Scientist: The target is the flagellar basal body rod protein FlgB: MMNIFSDIDLMNTAISATMLRKSIISENISNVDTPGYKRKDVRFETILEKEIKKGGTAGLNLKDIEPEIYTDYANSSYRLDGNNVDIDVEMAEEAKVSARYNALVTRVNSQLGRFSTVLQNLK

The starting design is a 65-residue minibinder: SPEDLEELKSLVEAFFDNKEDDDKFMLILIEIINQVKKIAEKGEYPIIVAAFEDALKEVMKMIFN

The two are predicted to dock like this:
Amino acid sequence: MMNIFSDIDLMNTAISATMLRKSIISENISNVDTPGYKRKDVRFETILEKEIKKGGTAGLNLKDIEPEIYTDYANSSYRLDGNNVDIDVEMAEEAKVSARYNALVTRVNSQLGRFSTVLQNLK
Amino acid sequence: SPEDLEELKSLVEAFFDNKEDDDKFMLILIEIINQVKKIAEKGEYPIIVAAFEDALKEVMKMIFN
Repeated sequence: MMNIFSDIDLMNTAISATMLRKSIISENISNVDTPGYKRKDVRFETILEKEIKKGGTAGLNLKDIEPEIYTDYANSSYRLDGNNVDIDVEMAEEAKVSARYNALVTRVNSQLGRFSTVLQNLK
Repeated sequence: SPEDLEELKSLVEAFFDNKEDDDKFMLILIEIINQVKKIAEKGEYPIIVAAFEDALKEVMKMIFN
């Protein structure tokens, strides 16, 4: 069974990364008309999935798995004004991130309800 | 310490008072996680810590599914 401190740190990081990515995609959309703007993204879930596939969570160094905001230059010649935001792609990503976030909120609410019952029954 | 437990109870109440605001509710969740970590570091209230660990595992399954 994973160490409770490792579980807590991983959960804190995972929640923070999810909230951060949602915010970054919204920023990209808000800057669709900003000349020279380069879209940003968050690198987290791919890194974690890769590490879990290599050996599961046992021995995982959580300090190497932190969300990273990076500027994405892959489409830097997309538009003549230097902006590389593709609004159709960003809105598709926003929809996916929002659905994942909403599912997370629902699960958290359910699990904290159970926890609250335990907490309130203690003297 | 009893003060640490009361702070945890207050955070959980605030969480459910704000569940209609998804962003605020998730920020309060982070505060709850940190408060449970503080209690666990002192070795206090192991039943509460174990219950939180069980809840955390269920949420983690969704994140890494």

How does it sit?

Colleague: All structures and binding effects here are computed, not measured. Three binder helices lie against a largely hydrophobic, helical surface. Helix 1 covers target V108, L112 and L119, helix 2 reaches from target Y101 to F5, and helix 3 runs from target L122 past F115 to L10.

Scientist: True or false: the F64V variant binds less tightly than the start, our first reference.

Colleague: False; predicted binding is roughly equal. At the end of helix 3, valine trades phenylalanine's contacts with target L10 and L48 for target I52.

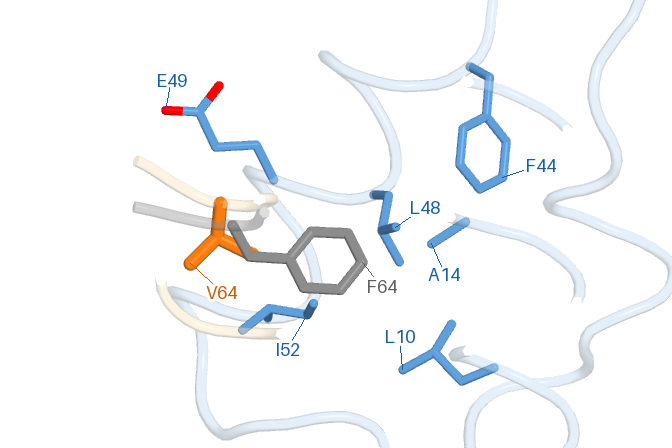
F64V, with the old side chain gray, the new one orange and target residues, including L10, L48 and I52, blue. Each close-up shows one of several predicted models, with close polar atoms joined by dashes; some don't hold up in repeat predictions, and the text doesn't count them.

Scientist: I only have budget for variants that improve binding. Does F16L qualify?

Colleague: It doesn't; computed binding is flat. Either side chain on helix 1 rests against target L112 and G113, so the ring appears dispensable.

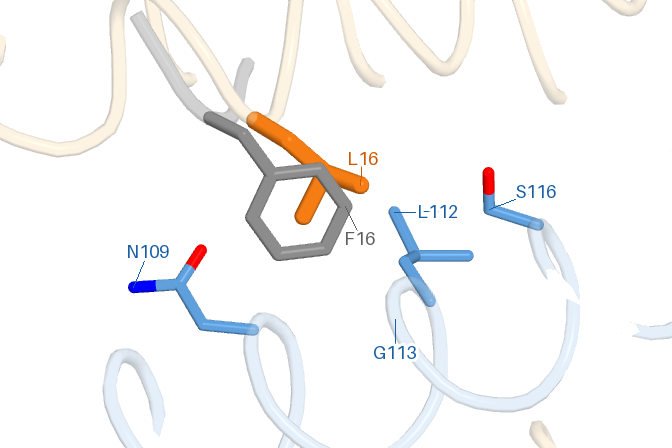
F16L beside target N109, L112, G113 and S116.

Scientist: What happens to affinity when M62E is introduced?

Colleague: Predicted affinity holds steady. This helix 3 position still meets target A103 and R107, and glutamate adds a salt bridge to the latter. Binder D22 and D23 lose their hydrogen bonds to target Y101, perhaps offsetting it.

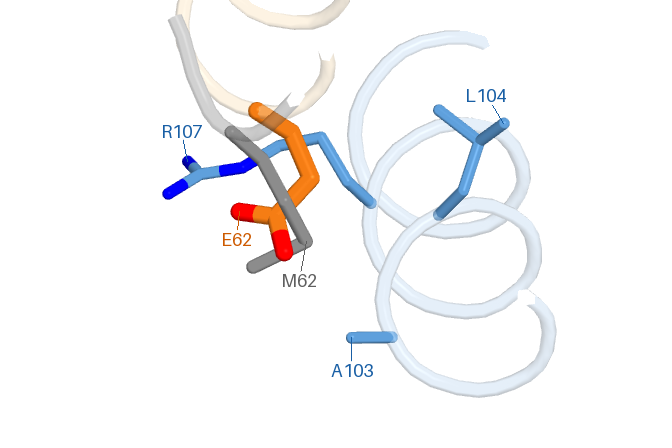
M62E with target A103, L104 and R107.

Scientist: Is L29F tolerated without loss of affinity?

Colleague: Yes, and modelled affinity even improves, making this the reference. On helix 2, phenylalanine touches target I15, V108 and L112, as leucine does, but probably fills the hydrophobic space between them more completely. Binder I47 also gains contact with target L122.

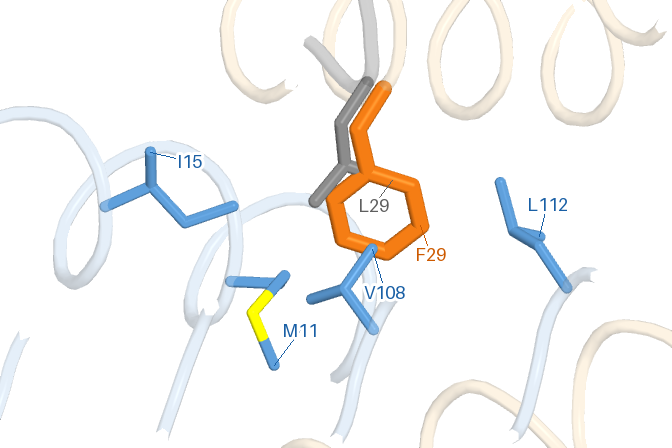
L29F among target M11, I15, V108 and L112.

Scientist: Does F29V reduce affinity?

Colleague: Yes, predicted affinity seems to decrease, so phenylalanine stays. The variant cannot be placed reliably on the target, leaving its contacts unknown. Valine may be too short to span target I15, V108 and L112.

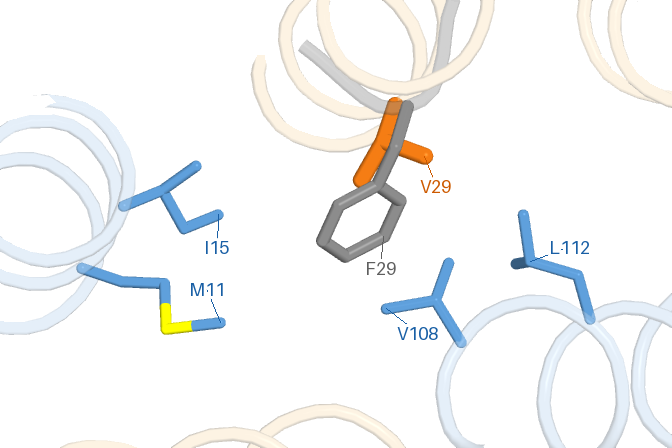
F29V with target M11, I15, V108 and L112.

Scientist: Does I33S make the design less effective at binding?

Colleague: No, it is predicted to be far more effective, and L29F/I33S becomes the reference. Isoleucine on helix 2 lies against target I8 and M11, whereas serine hydrogen-bonds to target N12. Binder I30, I32 and F52 gain contacts with target N12, L112 and I8, respectively, and binder E53 no longer sits near the like charge of target D7. A small polar residue may both satisfy the asparagine and let the helices settle together.

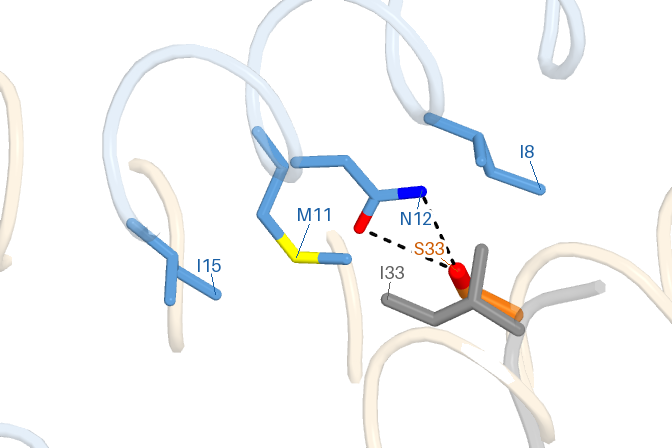
I33S near target I8, M11, N12 and I15.

Scientist: True or false: the F29H variant binds less tightly than this reference.

Colleague: True, it is expected to bind less tightly, so we keep phenylalanine. Histidine retains target M11, V108 and L112 but loses I15, and binder E53 again approaches target D7. Together with leucine and valine, this suggests the site prefers a side chain both large and nonpolar.

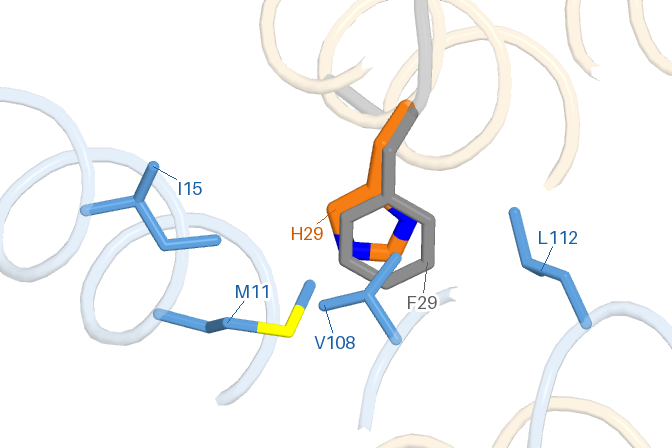
F29H among target M11, I15, V108 and L112.

Scientist: Does F25K qualify for my improvements-only budget?

Colleague: It qualifies; predicted binding goes up, and F25K/L29F/I33S is now the reference. Phenylalanine on helix 2 leans on target V105, V108 and N109, while lysine instead hydrogen-bonds to that asparagine. A flexible donor may suit this polar edge better than a ring.

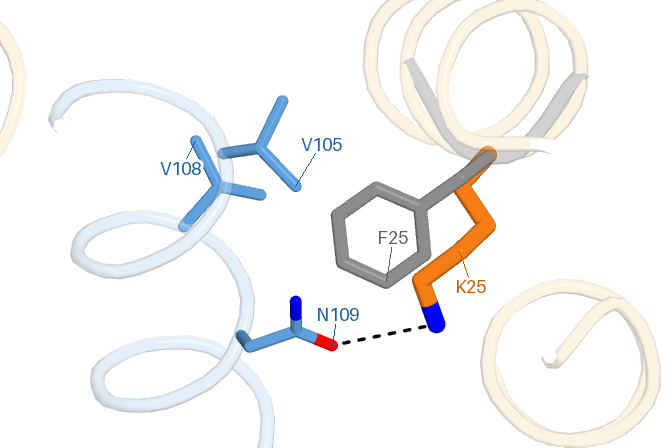
F25K beside target V105, V108 and N109.

Scientist: What does A40M do to affinity?

Colleague: Computed affinity holds steady. Alanine on helix 2 already touches target F5, and methionine also reaches target I4, without evident benefit.

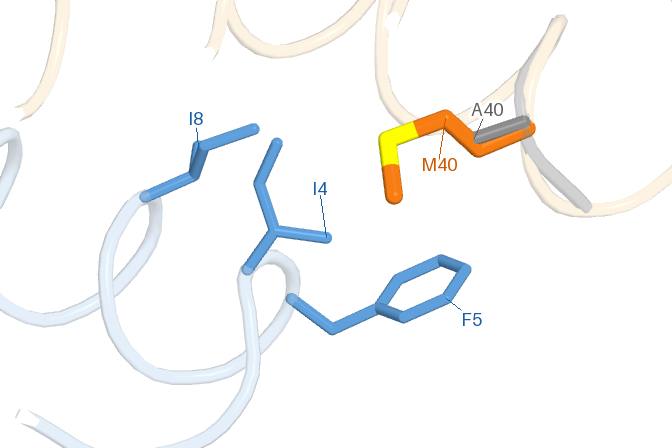
A40M with target I4, F5 and I8.

Scientist: Is A55V tolerated without losing affinity?

Colleague: Yes, with predicted affinity about unchanged. Alanine on helix 3 only grazes target Q111, while valine sits against both Q111 and F115 of the target. There seems to be room for bulk but little need for it.

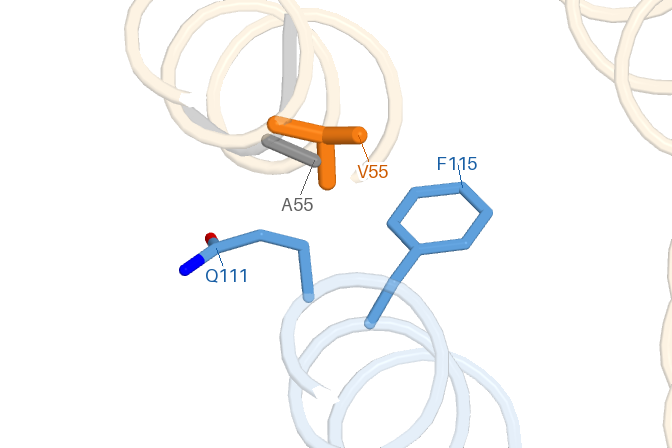
A55V beside target Q111 and F115.

Scientist: Does E41M lower affinity?

Colleague: No, modelled affinity seems steady. Both side chains reach from helix 2 to target F5, so the charge apparently matters little.

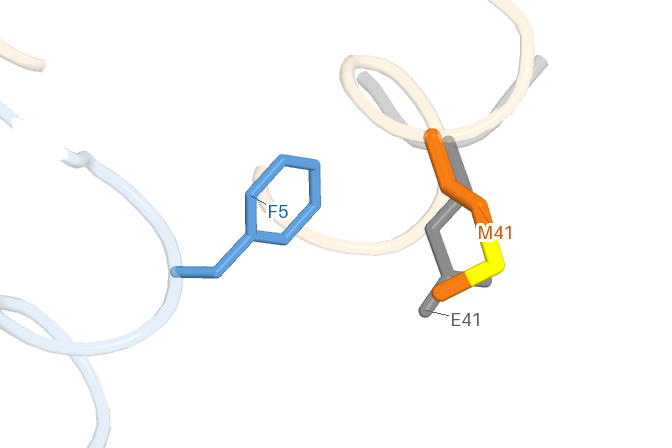
E41M next to target F5.

Scientist: Does I47W render the binder less effective?

Colleague: No; it is predicted to bind about equally well. Like isoleucine, tryptophan on helix 3 meets L122 in a target loop, and its larger surface finds no additional partner.

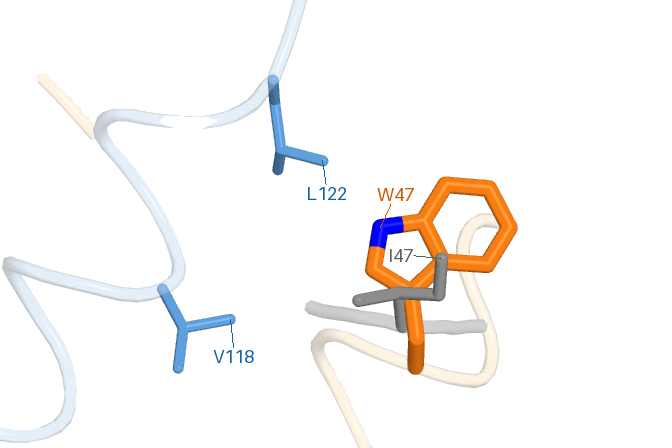
I47W with target V118 and L122.

Scientist: True or false: Y45F weakens binding relative to the reference.

Colleague: False; computed binding is roughly equal. This binder loop tyrosine only brushes target K123, and phenylalanine makes no lasting target contact, so there is probably little to lose.

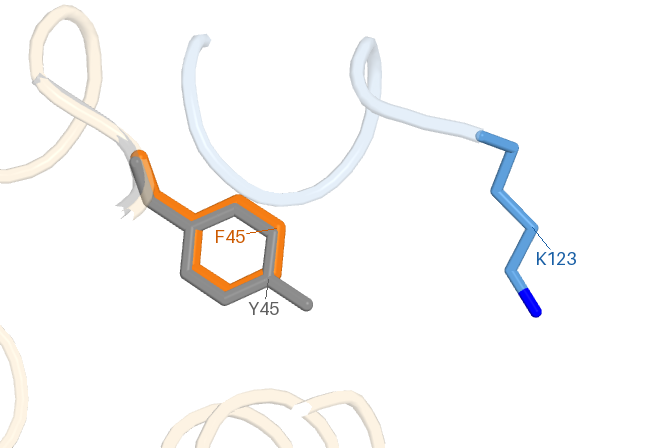
Y45F with target K123.

Scientist: If I pay only for tighter binding, does F52W qualify?

Colleague: It doesn't; predicted binding is flat. Tryptophan on helix 3 keeps target I8 and F115 and adds L112. Phenylalanine may already cover this patch adequately.

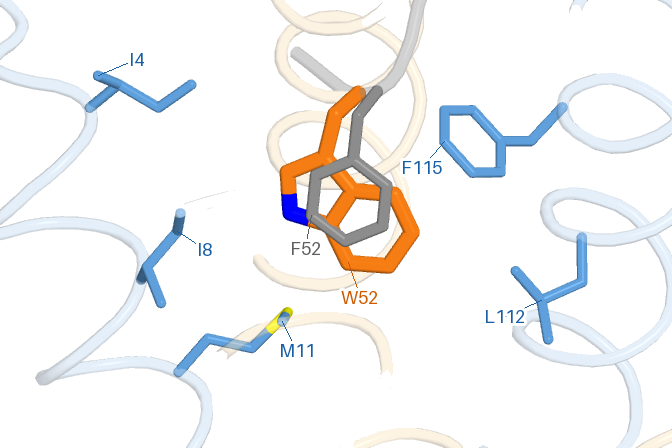
F52W among target I8, L112 and F115.

Scientist: What happens to affinity with E41Y?

Colleague: It is expected to hold steady. Tyrosine contacts target F5, just as glutamate and methionine do, so pairing two aromatic residues here offers no apparent advantage.

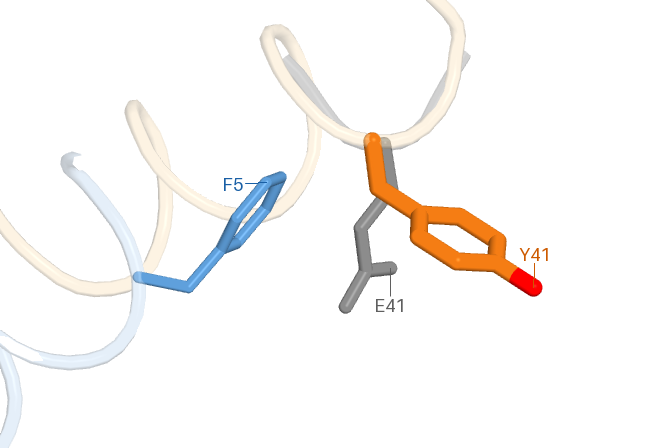
E41Y next to target F5.

Scientist: Can the binder take D23L without loss of affinity?

Colleague: No, predicted affinity falls, so aspartate stays. Both residues on helix 2 touch target M19, but leucine cannot make aspartate's hydrogen bond to target Y101. That probably explains the loss, even though binder D22 gains a backbone hydrogen bond to the same tyrosine.

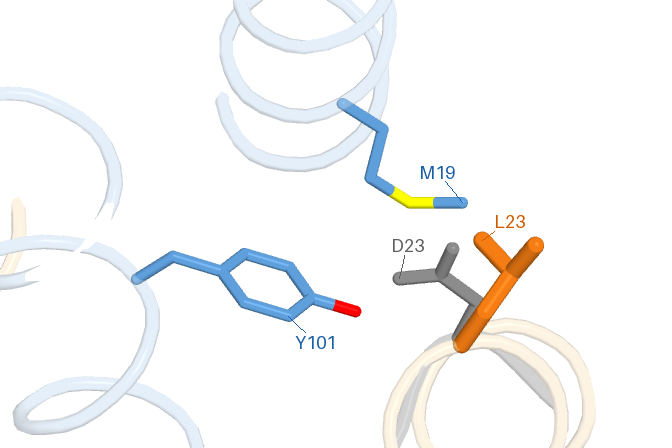
D23L with target M19 and Y101.

Scientist: Does L56V reduce affinity?

Colleague: No, computed affinity seems steady. The shorter side chain on helix 3 keeps target D7 and M11 but loses I8, and binder N34 loses its hydrogen bond to target N12. The contacts don't explain why these losses are tolerated.

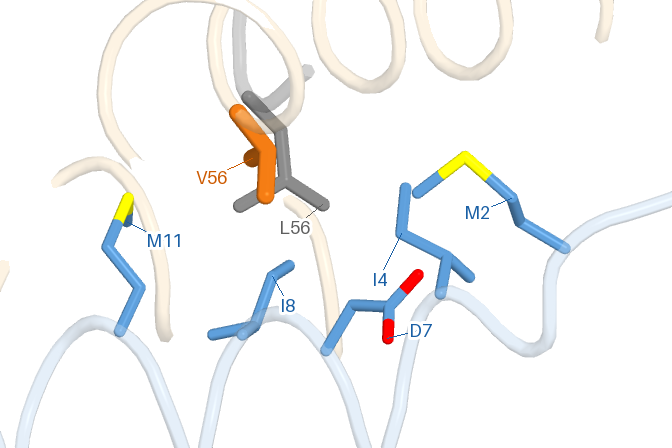
L56V near target D7, I8 and M11.

Scientist: Does D22I leave the design less effective at binding?

Colleague: No; it is about equally effective in the predictions. Isoleucine on helix 2 keeps aspartate's contact with target V105 and adds Y101. Unlike binder D23, this aspartate has no hydrogen bond to the target in the reference, which may make it easier to replace.

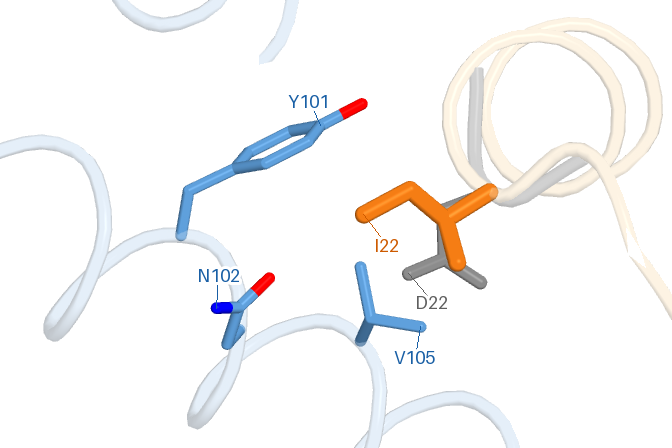
D22I beside target Y101, N102 and V105.

Scientist: Which variant ranks best overall?

Colleague: F25K/L29F/I33S, with a confidently modelled interface and predicted binding far better than the start. Its sequence is: SPEDLEELKSLVEAFFDNKEDDDKKMLIFIEISNQVKKIAEKGEYPIIVAAFEDALKEVMKMIFN

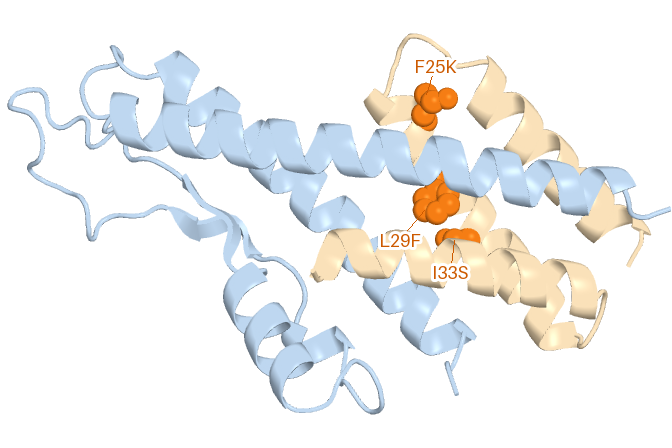
The whole final complex, with the target pale blue, the binder pale orange and the F25K/L29F/I33S side chains as orange spheres.

Scientist: So what does this target want from a binder?

Colleague: The predictions favor a helix 2 that combines hydrophobic filling with well-placed hydrogen bonds. That means a large nonpolar ring at binder position 29, between target M11, I15, V108 and L112, and a small polar serine at binder position 33, facing target N12, which brings the largest gain. They also favor binder K25 reaching target N109 and binder D23 bonding to target Y101.

Hydrophobic residues on helices 1 and 3, such as binder V12, F15, I48 and F52, cover the target from V108 to L119. The replacements tried at binder positions 16, 22, 40, 41, 45, 47, 52, 55, 56, 62 and 64 change little, so extra contact alone is no promise of improvement. The predictions argue against a small or polar residue at binder position 29, and against the hydrophobic options at 23, 25 and 33, where the target offers hydrogen-bond partners.